# Designing a nanobody against a Psychrobacter tetratricopeptide repeat protein

Target, a tetratricopeptide repeat protein from Psychrobacter: MTVSAIAIQEFEEDDFIECTQQTLEDIRDFNVYEAAAEKGDPSAQSEVAVMYFIGQGVIKDIPTGIKWLEKSANQGDATAQHHLSLMYNRGYGVRQSKMEAKKWFGKACDNGSQSACDEYRKLNQK

Starting nanobody (numbered sequentially, not by an antibody scheme): QVQLVESGGGLVQPGGSLRLSCAASGSLDDFNVMGWYRQAPGEQRESVASMAFLEEDEYADSVKGRFTISRDNAKNTVALQMNSLKPEDTAVYYCHAAVLQRGGSEHYWGQGTQVTVSS

Folding the sequences together gives this model.
Amino acid sequence: MTVSAIAIQEFEEDDFIECTQQTLEDIRDFNVYEAAAEKGDPSAQSEVAVMYFIGQGVIKDIPTGIKWLEKSANQGDATAQHHLSLMYNRGYGVRQSKMEAKKWFGKACDNGSQSACDEYRKLNQK
Amino acid sequence: QVQLVESGGGLVQPGGSLRLSCAASGSLDDFNVMGWYRQAPGEQRESVASMAFLEEDEYADSVKGRFTISRDNAKNTVALQMNSLKPEDTAVYYCHAAVLQRGGSEHYWGQGTQVTVSS
Repeated sequence: MTVSAIAIQEFEEDDFIECTQQTLEDIRDFNVYEAAAEKGDPSAQSEVAVMYFIGQGVIKDIPTGIKWLEKSANQGDATAQHHLSLMYNRGYGVRQSKMEAKKWFGKACDNGSQSACDEYRKLNQK
Repeated sequence: QVQLVESGGGLVQPGGSLRLSCAASGSLDDFNVMGWYRQAPGEQRESVASMAFLEEDEYADSVKGRFTISRDNAKNTVALQMNSLKPEDTAVYYCHAAVLQRGGSEHYWGQGTQVTVSS
């Protein structure tokens, strides 16, 4: 789930009528992913982290989301590593660090994230 | 109530630089999109740069390589560094923040700051 996809839909505010059903589905989805994350599934841990960051199915909690994201990233999940690198690059929920961002972009690149490879290259040119 | 206040606009010669700053009354972490728009007289307001949660920064083609969006958490500000300024960059620049979610969105705008690039 990306914020850009949500932003593209912003001028289409017509879907309000299904909000309550979506909230229930979000809670169910969170519970499923949380159970898998507790069992150590790195993809589920990354998803749970994002749910905490945006308050989807759970009350927004940036510190908790970071804890889950770090668990996933330390297991080599490229999506989590890429997200963590963006958070360090901007200082979102963590103290900003270009050094940490570059490290995590590089790891995500090594683990298959082409967008992280592109970001790693950009940081080396500057 | 969210308030966004821009600063740093002014008059500059072609090739010069300016740094715009946008101060927010609430935490920057309350928004999942922050960015800069601009509007020249008689033109539509256009996106210049945006920083979306967990997405790469995006820029209008006309400013790529010259403008950089960044955030400063200690000052609770978002900045737009504008280098190699051209006369066509002349516009009122607006800070923008949004909370985007399914079925709706909340948008916040600053008052705007004038940037004029001329000899």

Every structure here, and every gain, loss or lack of change in binding, is a computational estimate rather than a measurement.

## CDR2 and the neighbouring loops

The first variant changes the binder's CDR2, with F to L at position 53 and L to F at position 54. Predicted affinity improves. L53 keeps contact with target Y92 but gives up target F53 and I54. Binder F54 retains target H83 and M87 and also reaches target V50 and F53, suggesting that a ring covers this largely nonpolar patch better, although neither substitution is tested alone. New hydrogen bonds also form to target Y92, H82 and R90. This variant becomes the parent.

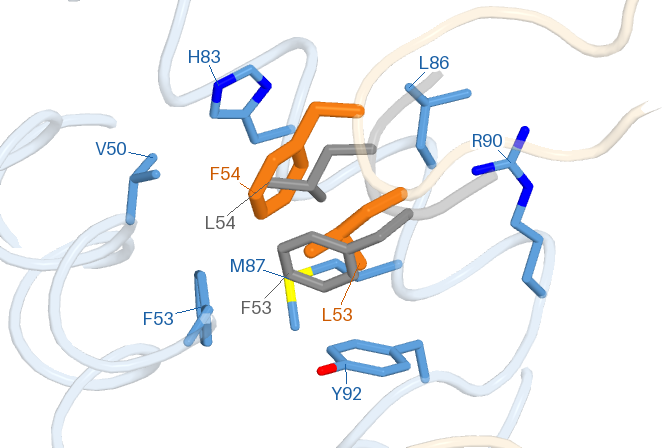
F to L at position 53 and L to F at position 54 near target V50, F53, H83, M87 and Y92, with old side chains gray, new ones orange and target residues blue. Only one of the repeated predictions is pictured each time, with dashes for its possible hydrogen bonds; the description keeps to bonds found in a majority of the models.

With L to W at position 53, F to T at position 54 and E to Q at position 55, predicted binding falls far below the parent's. No reliable complex emerges. Small, polar threonine probably cannot replace the ring's packing, and tryptophan may crowd target Y92. The parent stays.

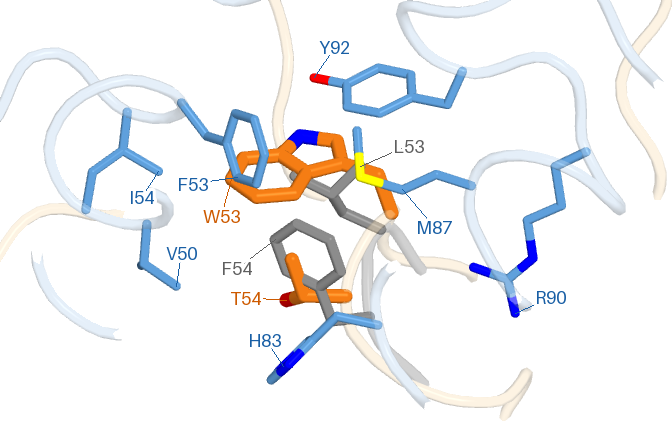
L to W at position 53 and F to T at position 54, near target F53, H83, M87 and Y92.

It would seem that F to R at position 54, with R to F at position 102 in CDR3, leaves predicted affinity much lower. The binding mode becomes uncertain, and the variant is dropped. The exchange plausibly mismatches both sites, putting charge on the nonpolar patch while removing the arginine that forms salt bridges with target D26 and D29.

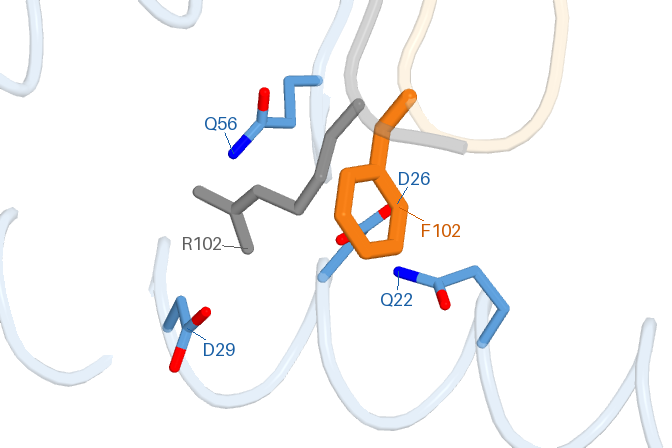
R to F at position 102, laid onto the parent's pose, near target Q22, D26, D29 and Q56.

The variant with D to Y at position 29 in CDR1 and R to M at position 102 is modelled as a severely compromised binder. It finds no convincing placement and is discarded. In the parent, binder D29 rests against target Y92 and makes backbone hydrogen bonds to Y92 and K60. A bulky tyrosine might disturb that fit, while methionine cannot form salt bridges.

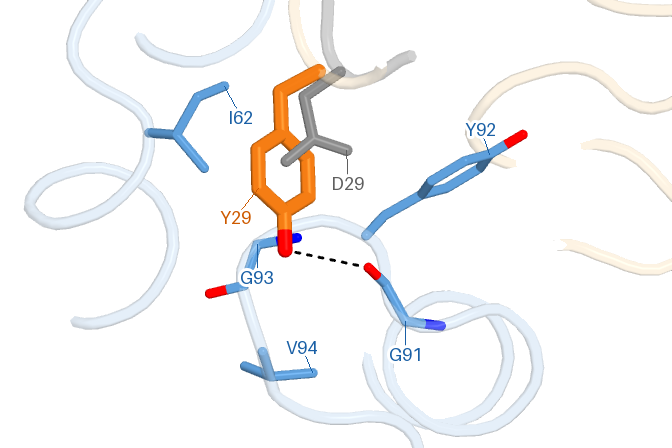
D to Y at position 29, near target I62, G91 and Y92.

## Position 56 and the loop contacts

After E to D at position 56 alone, predicted affinity improves. Glutamate hydrogen-bonds to target H82 and lies against S115 and the like-charged E119. Aspartate keeps the H82 bond and adds one to S115, so the shorter side chain may position its carboxylate better. It remains near E119, however, and binder R102 loses its salt bridge to target D26. D56 is carried forward.

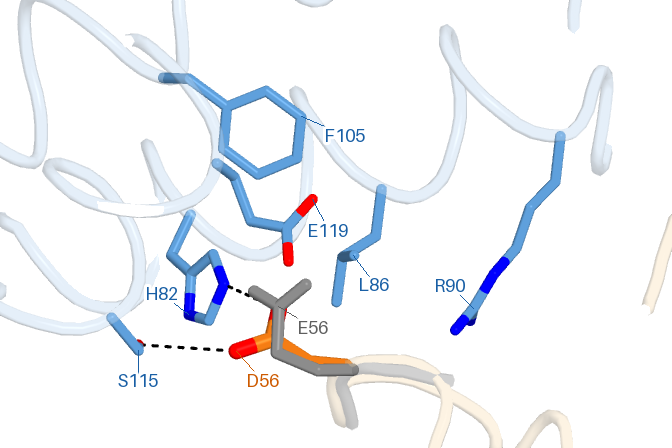
E to D at position 56, near target H82, S115 and E119.

Combining D to L at position 30, R to H at position 102 and G to Y at position 103 sends predicted binding far down. No dependable pose remains. Binder D30 and G103 only graze the target, whereas R102 in this parent hydrogen-bonds to the backbone of target G55 and lies against Q56. Losing arginine's reach is one possible cause. The parent is retained.

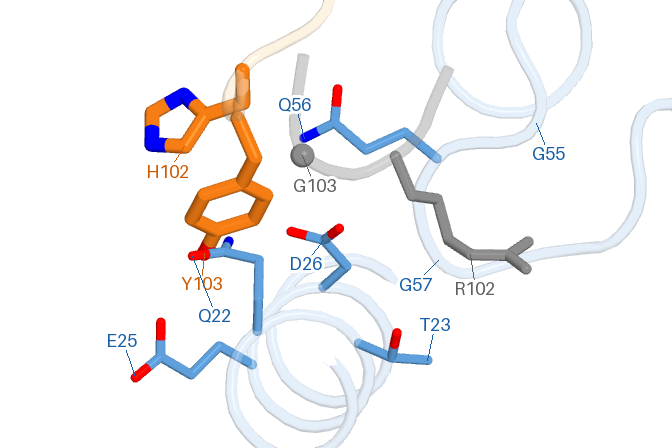
R to H at position 102 and G to Y at position 103, laid onto the parent's pose, near target Q22, D26, G55 and Q56.

D to P at position 30, D to L at position 56 and R to T at position 102 appear to leave predicted affinity much lower. The complex cannot be modelled with confidence, and the parent stands. Leucine cannot make the side-chain hydrogen bonds to target H82 and S115, threonine lacks arginine's length and charge, and proline may constrain CDR1.

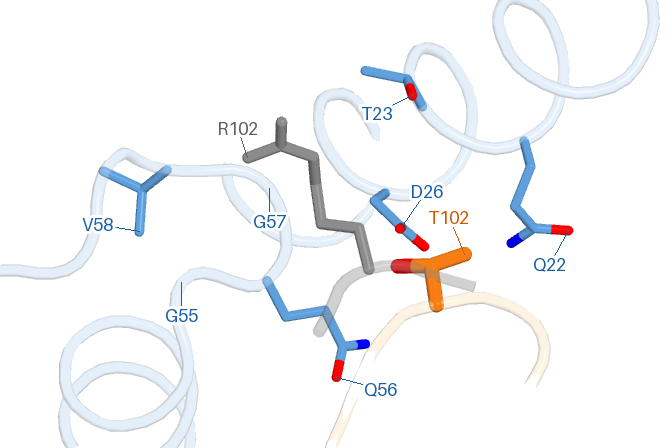
R to T at position 102, laid onto the parent's pose, near target D26, G55 and Q56.

The variant with F to L at position 54, L to F at position 100 and R to L at position 102 is predicted to be a weaker binder. Binder F100 gains packing on target I54, and L102 contacts target I59 and the G55 backbone. But binder L54 loses target M87, and binder D29 loses its bond to target K60. The gains apparently fall short, and the variant is set aside.

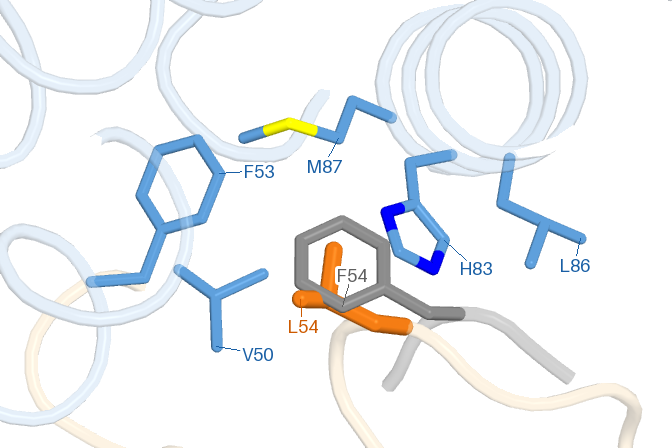
F to L at position 54, near target V50, F53, H83 and M87.

After L to V at position 53, F to G at position 54 and L to V at position 100, predicted affinity is greatly reduced. No credible pose is found. Every substitution removes bulk, and glycine leaves no side chain to cover the nonpolar patch, probably the heaviest cost. The parent is unchanged.

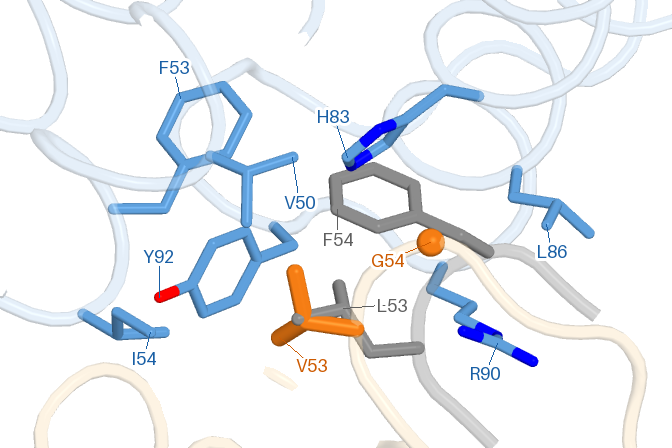
F to G at position 54 and L to V at position 53, near target V50, F53, H83 and Y92.

## The CDR2 backbone and CDR3

With A to V at position 52, E to Q at position 55 and G to H at position 103, predicted binding rises above the parent's. Positions 52 and 55 keep their backbone hydrogen bonds to target R90, which need no particular side chain. Where glycine only brushed target Q22, histidine packs against it and forms a hydrogen bond. Binder R102 also regains its salt bridge to target D26. These CDR3 contacts may explain the gain, although no substitution is isolated. This is the new parent.

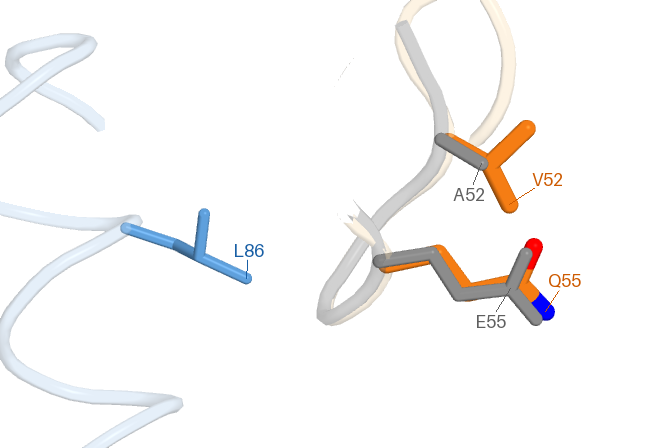
E to Q at position 55 and A to V at position 52, with target L86.

It would seem that F to L at position 54, with D to E at position 56, leaves predicted affinity lower. Leucine loses target V50, again covering less of the patch than phenylalanine. Glutamate makes the same contacts with target H82 and E119 as aspartate does in this parent. Despite a new hydrogen bond from binder H103 to target D26, the parent stays.

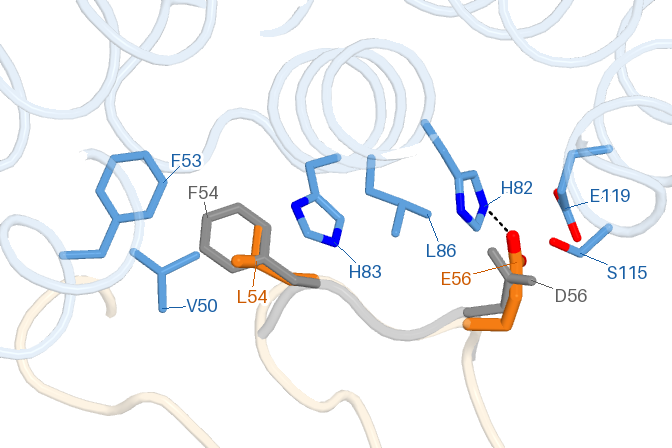
F to L at position 54 and D to E at position 56, near target V50, F53, H82 and E119.

The variant with V to W at position 99 is predicted to bind about as well as the parent. Valine makes no lasting target contact, while the larger tryptophan reaches target I54 and K60. Added contact does not guarantee a benefit, and the substitution is not kept here.

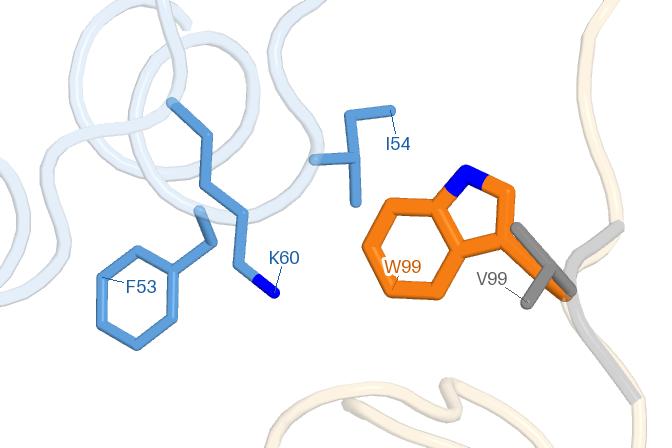
V to W at position 99, near target F53, I54 and K60.

After Q to T at position 101, predicted affinity improves. Neither residue steadily touches the target. Elsewhere, binder L53 gains packing on target M87, and framework N73 loses packing on target G91. The contacts offer no clear explanation, though an effect on loop shape is possible. T101 joins the parent.

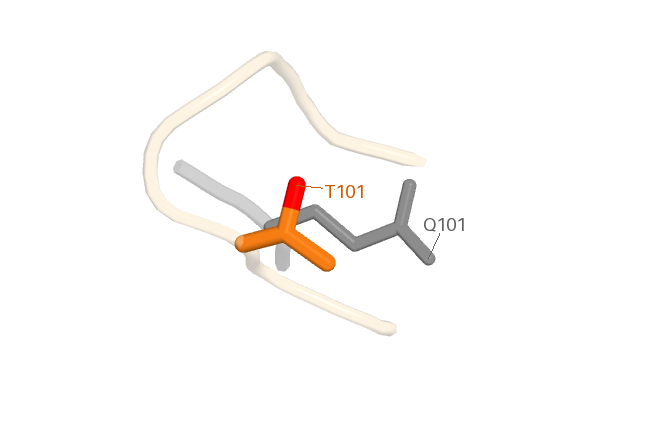
Q to T at position 101, with no target residue close enough to draw.

Combining V to W at position 99, L to T at position 100 and G to S at position 104 takes predicted binding up. Binder W99 again lies against target I54 and K60, while positions 100 and 104 lack steady contacts before and after. Since tryptophan alone was neutral in the earlier parent, the gain may depend on the surrounding loop. All three substitutions are kept.

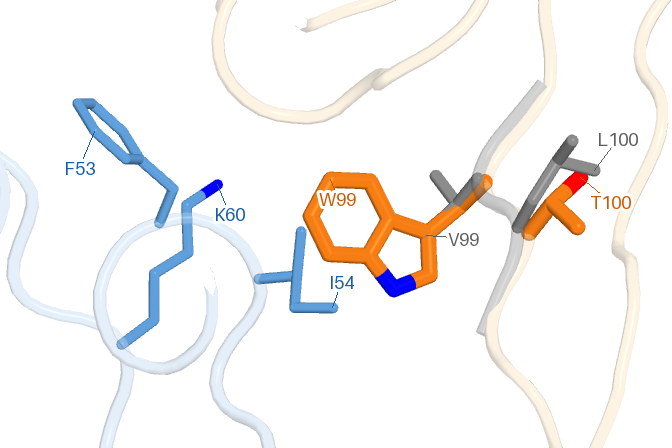
V to W at position 99 and L to T at position 100, near target F53, I54 and K60.

V to I at position 52, F to V at position 54 and D to E at position 56 appear to leave predicted affinity far lower. Binder I52 keeps the backbone bond to target R90. V54 gains a backbone bond to target H83 but loses V50, and E56 hydrogen-bonds to target S115 instead of H82. Binder L53, R102 and H103 also lose packing, suggesting a wider loosening of the interface. The parent is retained.

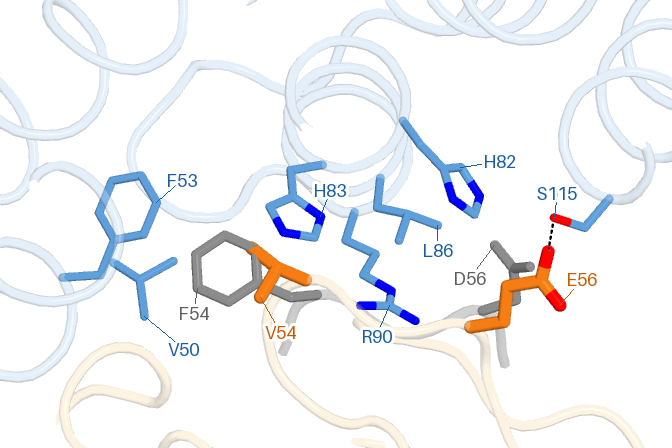
F to V at position 54 and D to E at position 56, near target V50, F53, H82, H83 and S115.

## The complete interface

The best design is the parent that acquired W99, T100 and S104. Its interface is modelled confidently, and it is predicted to bind far better than the starting nanobody.

Final sequence: QVQLVESGGGLVQPGGSLRLSCAASGSLDDFNVMGWYRQAPGEQRESVASMVLFQDDEYADSVKGRFTISRDNAKNTVALQMNSLKPEDTAVYYCHAAWTTRHSSEHYWGQGTQVTVSS

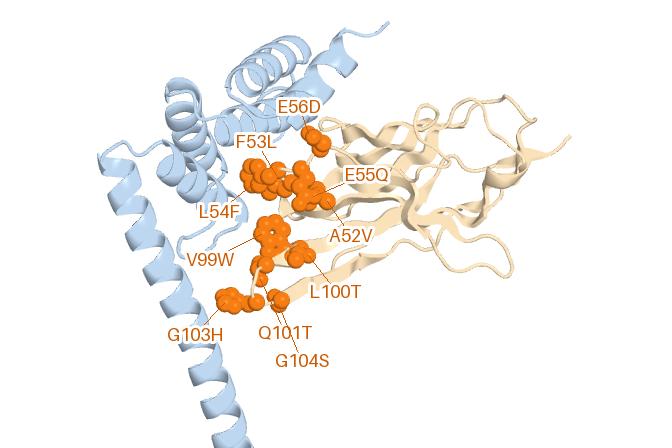
The final complex, with the target pale blue, the binder pale orange and side chains that differ from the start as orange spheres.

The predictions favor an aromatic ring at binder position 54, covering target V50, F53, H83 and M87, with leucine at 53 against M87 and Y92. Target R90 is held by backbone bonds from binder positions 52 and 55, a salt bridge from D57, and contacts from M51 and framework R71 and N73. Binder D29 secures target K60 and Y92, and the short D56 is preferred to glutamate beside target H82.

In CDR3, the predictions favor arginine at 102 facing the target's acidic D26 and D29, with histidine at 103 beside target Q22 and D26. W99 against target I54 and K60 is favored in the company of T100, T101 and S104. They argue against smaller or charged residues at 54 and against replacing R102: every such variant fares worse, although each also carries other substitutions.